# Antibody Fv variants against a DnaA C-terminal domain protein

A binder at this site had to cover exposed aromatic side chains while accommodating the acidic and basic residues around them, on a surface made partly of helices and partly of loops. The target was a chromosomal replication initiator DnaA C-terminal domain-containing protein from an unclassified Sphingobacterium. All structures were computer models, and the effects on binding were predicted from them rather than measured.

Target sequence: MTPLIYAGLDRPFRMAFTNRYQDPIVYTVYELMNVTQEEIASKSRLRKLSVARCLISYFLRRDTSMSLLEIGEVFGGRDHSTVIYQINQYKDLYTTDKHFRSLADKIQSRLANYDQKRSKSRI

Starting Fv: VH: QVELVQSGAEVKKPGESLKISCKGSGYTFTNYIIGWVRQAPGKGLEWMGEIDPANSETEYSPSFQGQVTISADKSISTAYLQWSSLKASDTAMYYCARVKGLVPAFAYWGQGTLVTVSS VL: DIALTQPASVSGSPGQSITISCTGTSSDVGRFFAFSWYQQHPGKAPKLMIYEGRMRPSGVSNRFSGSKSGNTASLTISGLQAEDEADYYCSSIDFIERILVFGGGTKLTVL

Structure prediction before any mutation:
Amino acid sequence: MTPLIYAGLDRPFRMAFTNRYQDPIVYTVYELMNVTQEEIASKSRLRKLSVARCLISYFLRRDTSMSLLEIGEVFGGRDHSTVIYQINQYKDLYTTDKHFRSLADKIQSRLANYDQKRSKSRI
Amino acid sequence: QVELVQSGAEVKKPGESLKISCKGSGYTFTNYIIGWVRQAPGKGLEWMGEIDPANSETEYSPSFQGQVTISADKSISTAYLQWSSLKASDTAMYYCARVKGLVPAFAYWGQGTLVTVSS
Amino acid sequence: DIALTQPASVSGSPGQSITISCTGTSSDVGRFFAFSWYQQHPGKAPKLMIYEGRMRPSGVSNRFSGSKSGNTASLTISGLQAEDEADYYCSSIDFIERILVFGGGTKLTVL
Repeated sequence: MTPLIYAGLDRPFRMAFTNRYQDPIVYTVYELMNVTQEEIASKSRLRKLSVARCLISYFLRRDTSMSLLEIGEVFGGRDHSTVIYQINQYKDLYTTDKHFRSLADKIQSRLANYDQKRSKSRI
Repeated sequence: QVELVQSGAEVKKPGESLKISCKGSGYTFTNYIIGWVRQAPGKGLEWMGEIDPANSETEYSPSFQGQVTISADKSISTAYLQWSSLKASDTAMYYCARVKGLVPAFAYWGQGTLVTVSS
Repeated sequence: DIALTQPASVSGSPGQSITISCTGTSSDVGRFFAFSWYQQHPGKAPKLMIYEGRMRPSGVSNRFSGSKSGNTASLTISGLQAEDEADYYCSSIDFIERILVFGGGTKLTVL
């Protein structure tokens, strides 16, 4: 079953002027949760940042061709086992935490709308 | 400390070729994107494009695609902006700039290279 | 072709606060991200004042603040000083065209 997010996409989205691992998924989470790249890349264990990292890891892994290593670099060079843990935490939280599910659903909606507009843009 | 030093001012005639340079120092050159920004006399800033020096991958503004070539030589930490045939409308100040990091913001700027193209 | 609209000029008196706006010309939600603001004095290279919409680089006065609502970013300068007189440019990532864009610029005059 193909996720709706990937409908109409034929290549990974690429940032225009930052390190090549930046993605609209990351900026969507930053905006909705009011967090920064510096905070996300830090060693802070604040719940807000842990939640943000789970969301970013899940959507990047699902919706892009980024490797686990590349995803870990968004978080200041975290290893692949940390990224896998965060993806698994997303799955657990989505089923058990109404607030987390609401955030995830907002992100999904924003990404679906964004991808639809992007696939219709000029080439 | 991070520094971007550009080549000197150029006075050219229409139809001539030109390659201007931007040498980075005080950081690992291949870790950061270098962008090129044009400013025509009395006008605003225009993003022309950028290069990832690690793999020479480029992106161009649609306004400049096919008009210029962006390149880099990582062995000497230098990025380039090149025209095969200058036009009078290419008269402008040209800046190179380095991104801050993972964010799309130019934290470090060269001093600019003034290019004057007159018939 | 300007994708980000700024007022051509704004003015204020010393000690006042002023706000410069930067609005995406497309109404598309989620198109423009990662707003930055640059200050440019005559004959000088631009200086980064705000990145990621609201963050100040080291060495930038806390009199400068940034915010975003929808497709509009705002730069607010409080306690206006004579040295704040300059041109101000916003920039953003256009995630539809996959490029960086600058606004047209705003001349700030301190009266």

Residues were numbered sequentially along each chain, not by an antibody scheme. Each trial was compared with the working design, the best variant up to that point.

## Trial 1: CDR-H3 and CDR-L2

Heavy-chain p.Leu102Val and p.Ala105Val, with light-chain p.Arg54Val, gave a poorer predicted binder than the starting Fv. Heavy-chain Leu102 had rested against target Gln37, and light-chain Arg54 had hydrogen-bonded to the side chain and backbone of target Asn34. Heavy-chain Ala105 had no steady partner. A valine side chain cannot form hydrogen bonds, which may have mattered, but the variant could not be placed reliably on the target.

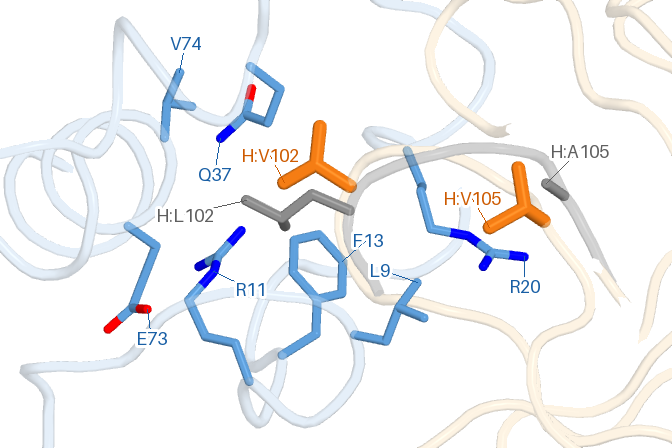
Heavy-chain p.Leu102Val and p.Ala105Val, with old side chains in gray, new ones in orange and target residues, including Phe13, Gln37 and Val74, in blue. These views use one predicted model apiece and draw its polar contacts as dashes; the text follows the consensus of the predictions, so the two can differ.

## Trial 2: CDR-H1 and CDR-L2

With heavy-chain p.Ile33Leu and light-chain p.Arg54Thr, the Fv was a poorer predicted binder. Heavy-chain Ile33 had packed against target Phe17 and Thr18. Leucine branches differently, and threonine may have been too short to reach target Asn34. The new pose was too uncertain to confirm either explanation.

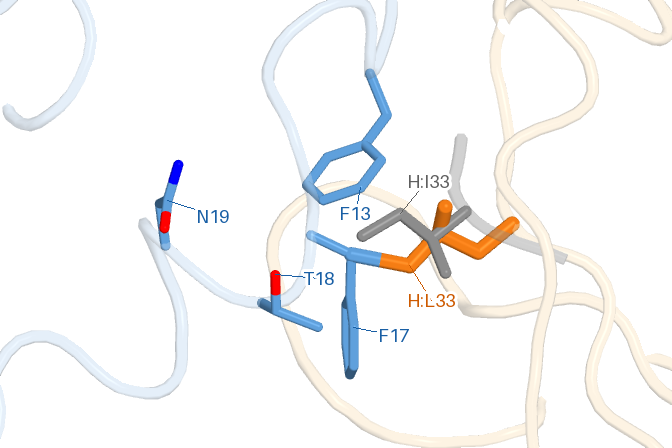
Heavy-chain p.Ile33Leu with target Phe13, Phe17, Thr18 and Asn19.

## Trial 3: CDR-H1 and CDR-L3

Pairing heavy-chain p.Ile33Val with light-chain p.Ile96Ala produced a poorer predicted binder. Light-chain Ile96 had lain against target Tyr114, Lys117 and Arg118. Both mutations removed nonpolar surface and probably loosened the packing, although no dependable model of the complex emerged.

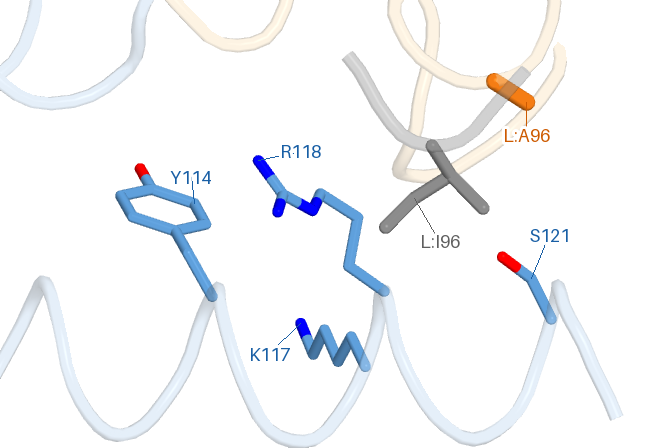
Light-chain p.Ile96Ala with target Tyr114, Lys117, Arg118 and Ser121.

## Trial 4: CDR-L1 and CDR-L2

The variant carrying light-chain p.Asp28Gln and p.Arg54Leu was a poorer predicted binder, so the starting Fv remained the working design. Light-chain Asp28 had formed a salt bridge with target Lys117. Neutral glutamine could not keep that charge pair, nor could leucine replace the arginine's hydrogen bonds to target Asn34. Either loss could have contributed, but the binding mode was unresolved.

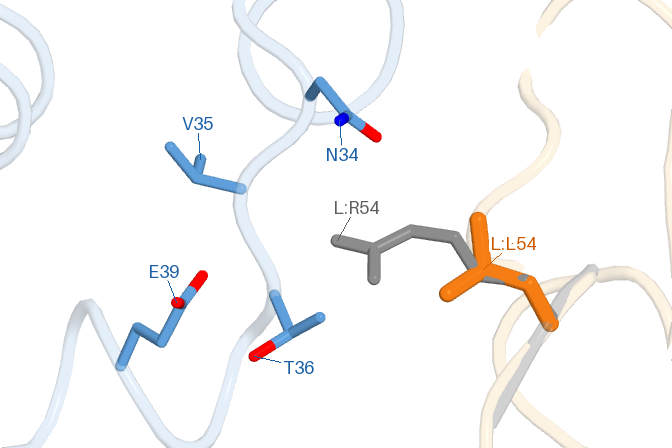
Light-chain p.Arg54Leu, laid onto the earlier design's pose, with target Asn34, Thr36 and Glu39.

## Trial 5: CDR-H2 and CDR-H3

Heavy-chain p.Asp52Asn and p.Phe106Trp made a better predicted binder, which became the working design. The pose shifted, and heavy-chain position 52 exchanged a glancing contact with target Arg14 for equally faint ones with target Phe13 and Met15. Heavy-chain Phe106 had grazed target Phe17, whereas the tryptophan had no steady target contact. These marginal contacts did not explain the gain.

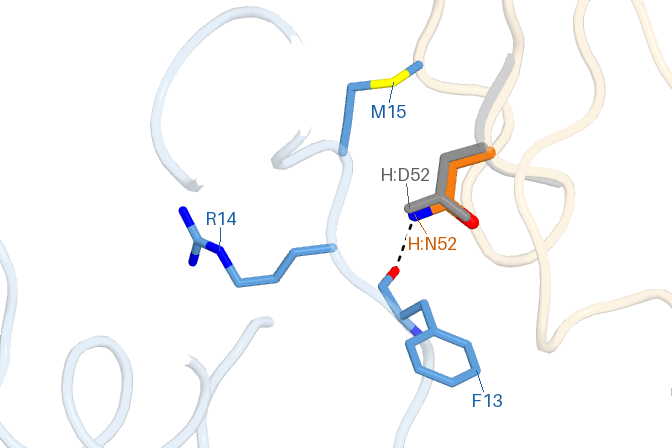
Heavy-chain p.Asp52Asn, with the old binder laid onto the new pose, beside target Phe13, Arg14 and Met15.

## Trial 6: CDR-H3, CDR-L2 and adjacent framework

Combining heavy-chain p.Gly101Val with light-chain p.Tyr51Lys and p.Glu52Thr yielded a far poorer predicted binder. Light-chain Tyr51 had packed against and hydrogen-bonded to target Glu38. Light-chain Glu52 had lain against target Thr36 and Gln37, bonding to the latter's backbone, while heavy-chain Gly101 had only brushed target Phe17. Disruption of the polar contacts was a plausible cause, though the variant's placement was uncertain.

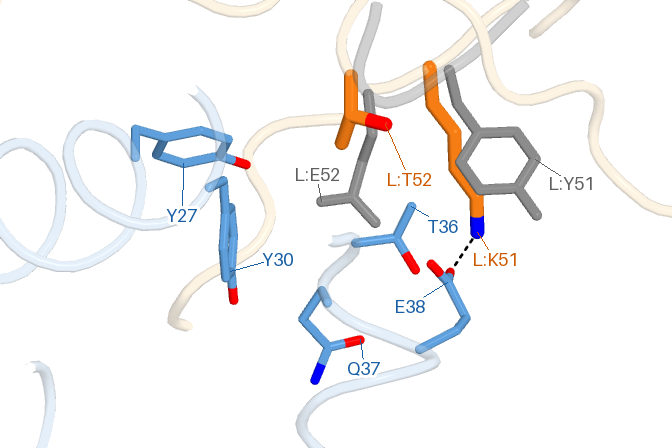
Light-chain p.Tyr51Lys and p.Glu52Thr with target Thr36, Gln37 and Glu38.

## Trial 7: CDR-L2 and CDR-L3

After light-chain p.Glu52Arg and p.Arg98Thr, the Fv was a much poorer predicted binder. Light-chain Arg98 had sat near the like charges of target Arg118 and Arg122, so threonine might have eased repulsion. At light-chain position 52, however, arginine could not replace glutamate as a hydrogen-bond acceptor for the target Gln37 backbone. That loss may have dominated, but no reliable pose was available to check it.

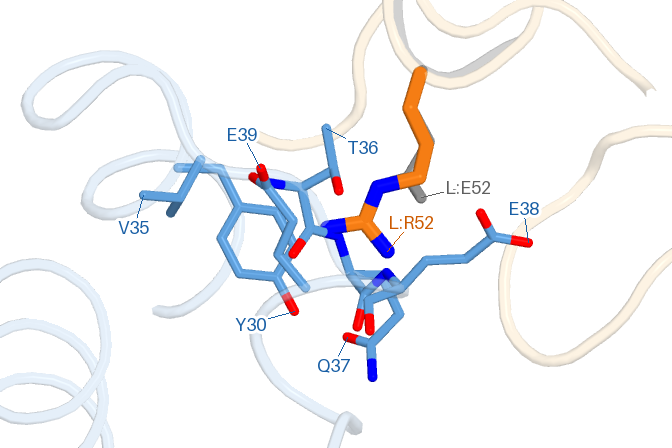
Light-chain p.Glu52Arg, laid onto the earlier design's pose, with target Thr36, Gln37, Glu38 and Glu39.

## Trial 8: CDR-H3 and CDR-L2

Heavy-chain p.Val99Trp plus light-chain p.Glu52Leu resulted in a far poorer predicted binder, with no well-defined pose. Tryptophan may have crowded target Phe17, which the valine had contacted, and the leucine side chain could not hydrogen-bond to target Gln37. Every replacement of light-chain Glu52 thus accompanied a large decline, although none was tested alone.

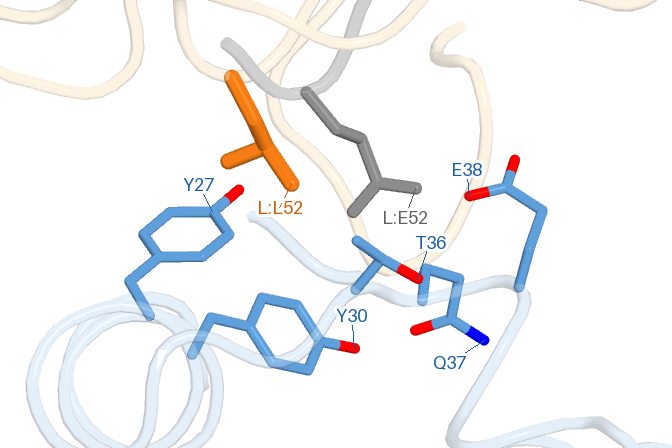
Light-chain p.Glu52Leu with target Tyr30, Thr36, Gln37 and Glu38.

## Trial 9: CDR-H2 and CDR-L3

Introducing heavy-chain p.Glu57Asn and light-chain p.Arg98Ser gave a better predicted binder, and both mutations were carried forward. Where the arginine had faced positive charges, light-chain Ser98 packed against target Tyr21 and hydrogen-bonded to its backbone, as well as to target Gln22 and Arg118. A small, neutral hydroxyl appeared to suit this pose, though its contribution was not isolated. Heavy-chain position 57, previously without a steady partner, now grazed target Thr18. Elsewhere, heavy-chain Leu102 and Pro104 gained packing against target Val74 and Tyr21, respectively.

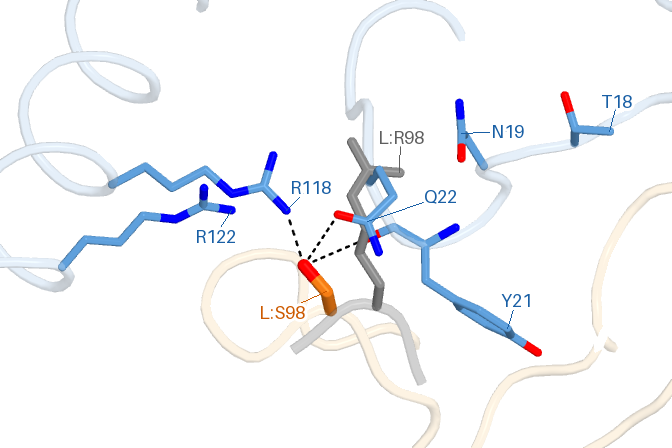
Light-chain p.Arg98Ser with target Tyr21, Gln22, Arg118 and Arg122.

## Trial 10: CDR-L3

Light-chain p.Ile93Leu and p.Phe95Leu left the Fv a poorer predicted binder. Light-chain position 93 kept target Tyr27 but traded Tyr21 for Asp23. Light-chain Phe95 had covered target Tyr21 through Pro24, Tyr27 and Tyr114. Its replacement lost target Tyr21 and Gln22, along with the bonds from its own backbone to target Tyr114 and Arg118. The pose shifted and heavy-chain contacts with target Tyr21 were lost, apparently without enough compensation from the new contacts of heavy-chain Tyr32 with target Asp10 through Pro12.

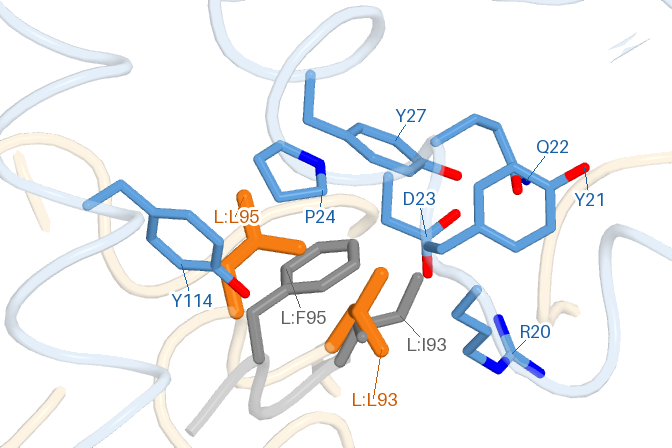
Light-chain p.Ile93Leu and p.Phe95Leu with target Tyr21, Asp23, Pro24, Tyr27 and Tyr114.

## Trial 11: CDR-H2 and CDR-L1

The Fv bearing heavy-chain p.Glu50His and light-chain p.Phe33Ile was a far poorer predicted binder. Heavy-chain Glu50 had formed a salt bridge with target Arg20 and a hydrogen bond with target Tyr21, whereas histidine, in a shifted pose, only leaned on target Phe17. Light-chain position 33 retained target Tyr27 but lost Thr28 and Glu31. Removing the carboxylate that paired with the arginine was a likely contributor.

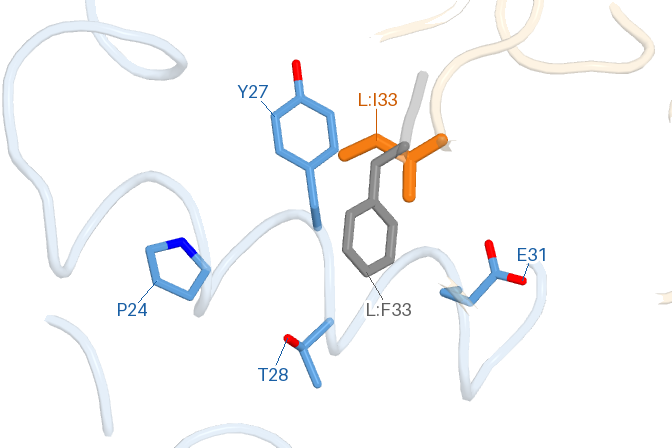
Light-chain p.Phe33Ile with target Pro24, Tyr27, Thr28 and Glu31.

## Trial 12: CDR-H3 and CDR-L3

Together, heavy-chain p.Leu102Val and light-chain p.Ser98Gly made a poorer predicted binder. Heavy-chain Leu102 had reached target Phe13, Met15, Phe17, Gln37 and Val74, of which the shorter valine kept only Phe13 and Gln37. Glycine lost the serine's hydrogen bonds and scarcely met target Tyr21. The decline echoed trial 1, suggesting that valine underfilled this largely nonpolar patch, though neither trial isolated it.

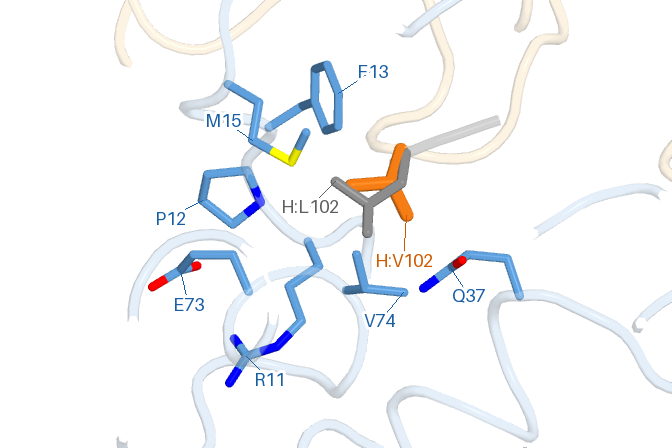
Heavy-chain p.Leu102Val with target Phe13, Met15, Gln37 and Val74.

## Trial 13: CDR-L3

With light-chain p.Phe95Ala and p.Ile96Thr, the variant was a much poorer predicted binder. Alanine reduced the phenylalanine's broad footprint to a faint contact with target Pro24, and threonine met target Lys117 where isoleucine had met Tyr114. Neither position now covered target Tyr114, and heavy-chain packing around target Tyr21 also receded. The lost nonpolar burial probably drove the decline.

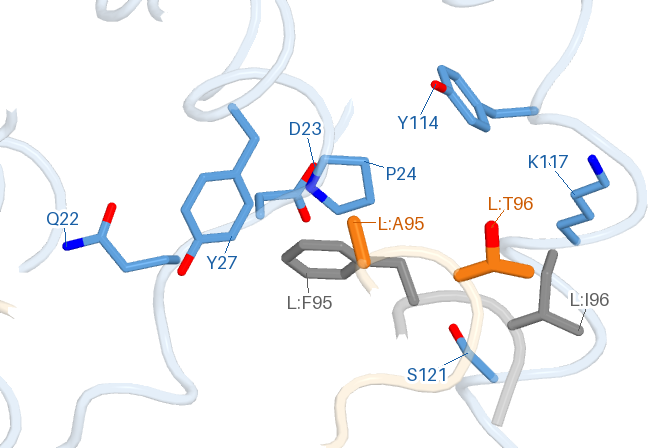
Light-chain p.Phe95Ala and p.Ile96Thr with target Pro24, Tyr27, Tyr114 and Lys117.

## Trial 14: CDR-L1 and CDR-L3

Light-chain p.Phe33Ala, p.Phe95Leu and p.Ser98Arg produced a better predicted binder, and all were retained. Light-chain Ala33 kept only target Tyr27, while light-chain Leu95 held target Asp23, Pro24, Tyr27 and Tyr114. The restored light-chain Arg98 packed against target Pro24 and Arg118 and formed a salt bridge with target Asp115, which may have offset the nearby like charge.

The pose shifted, giving up contacts with target Tyr21 but adding hydrogen bonds between light-chain Asp28 and target Asn113, and between the light-chain Gly30 backbone and target Tyr114. The same leucine had accompanied a decline in trial 10, and removing the arginine had accompanied a gain in trial 9, so their value appeared to depend on pose and partner mutations.

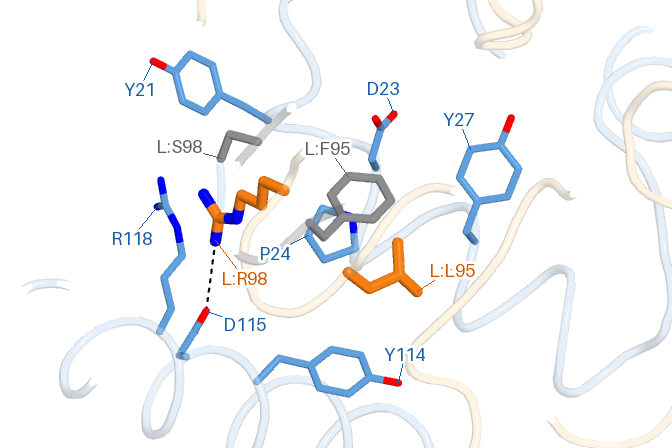
Light-chain p.Phe95Leu and p.Ser98Arg with target Pro24, Tyr27, Tyr114, Asp115 and Arg118.

## The resulting design

The trial 14 variant was the best overall and a far better predicted binder than the starting Fv. It carried heavy-chain p.Asp52Asn, p.Glu57Asn and p.Phe106Trp, and light-chain p.Phe33Ala and p.Phe95Leu. Light-chain position 98 had returned to its starting arginine.

Final Fv: VH: QVELVQSGAEVKKPGESLKISCKGSGYTFTNYIIGWVRQAPGKGLEWMGEINPANSNTEYSPSFQGQVTISADKSISTAYLQWSSLKASDTAMYYCARVKGLVPAWAYWGQGTLVTVSS VL: DIALTQPASVSGSPGQSITISCTGTSSDVGRFAAFSWYQQHPGKAPKLMIYEGRMRPSGVSNRFSGSKSGNTASLTISGLQAEDEADYYCSSIDLIERILVFGGGTKLTVL

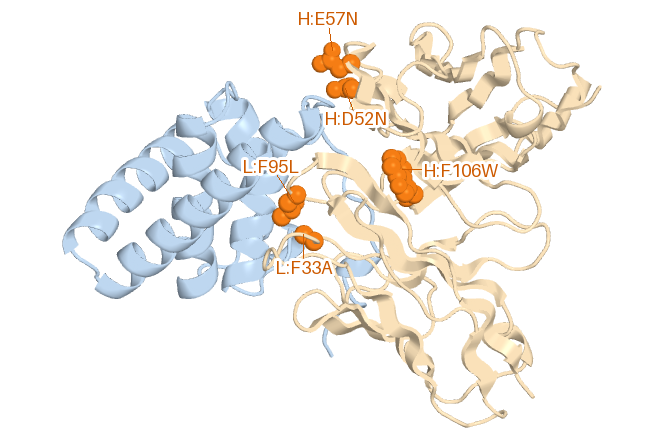
The whole final complex, with the target in pale blue, the binder in pale orange and side chains that differ from the start as orange spheres.

## What the predictions favored

The predictions favored substantial nonpolar side chains over the target's hydrophobic patches. Phenylalanine or leucine at light-chain position 95, with isoleucine at 93 and 96, covered target Pro24, Tyr27 and Tyr114, while heavy-chain Leu102 reached target Phe13 and Val74.

Around these patches, they favored matched polar groups: light-chain Glu52 at the target Gln37 backbone, light-chain Tyr51 at target Glu38, light-chain Arg54 at target Asn34, light-chain Asp28 at target Lys117, and heavy-chain Glu50 at target Arg20. Depending on the pose, light-chain position 98 accommodated a hydrogen-bonding serine or a salt-bridged arginine, and light-chain position 33 did not need an aromatic ring.

The changes to avoid were removing the matched polar groups, especially the carboxylates of light-chain Glu52 and heavy-chain Glu50, and placing small residues at light-chain positions 95 and 96 or heavy-chain position 102. Because every trial combined mutations, each single-position preference remained an inference.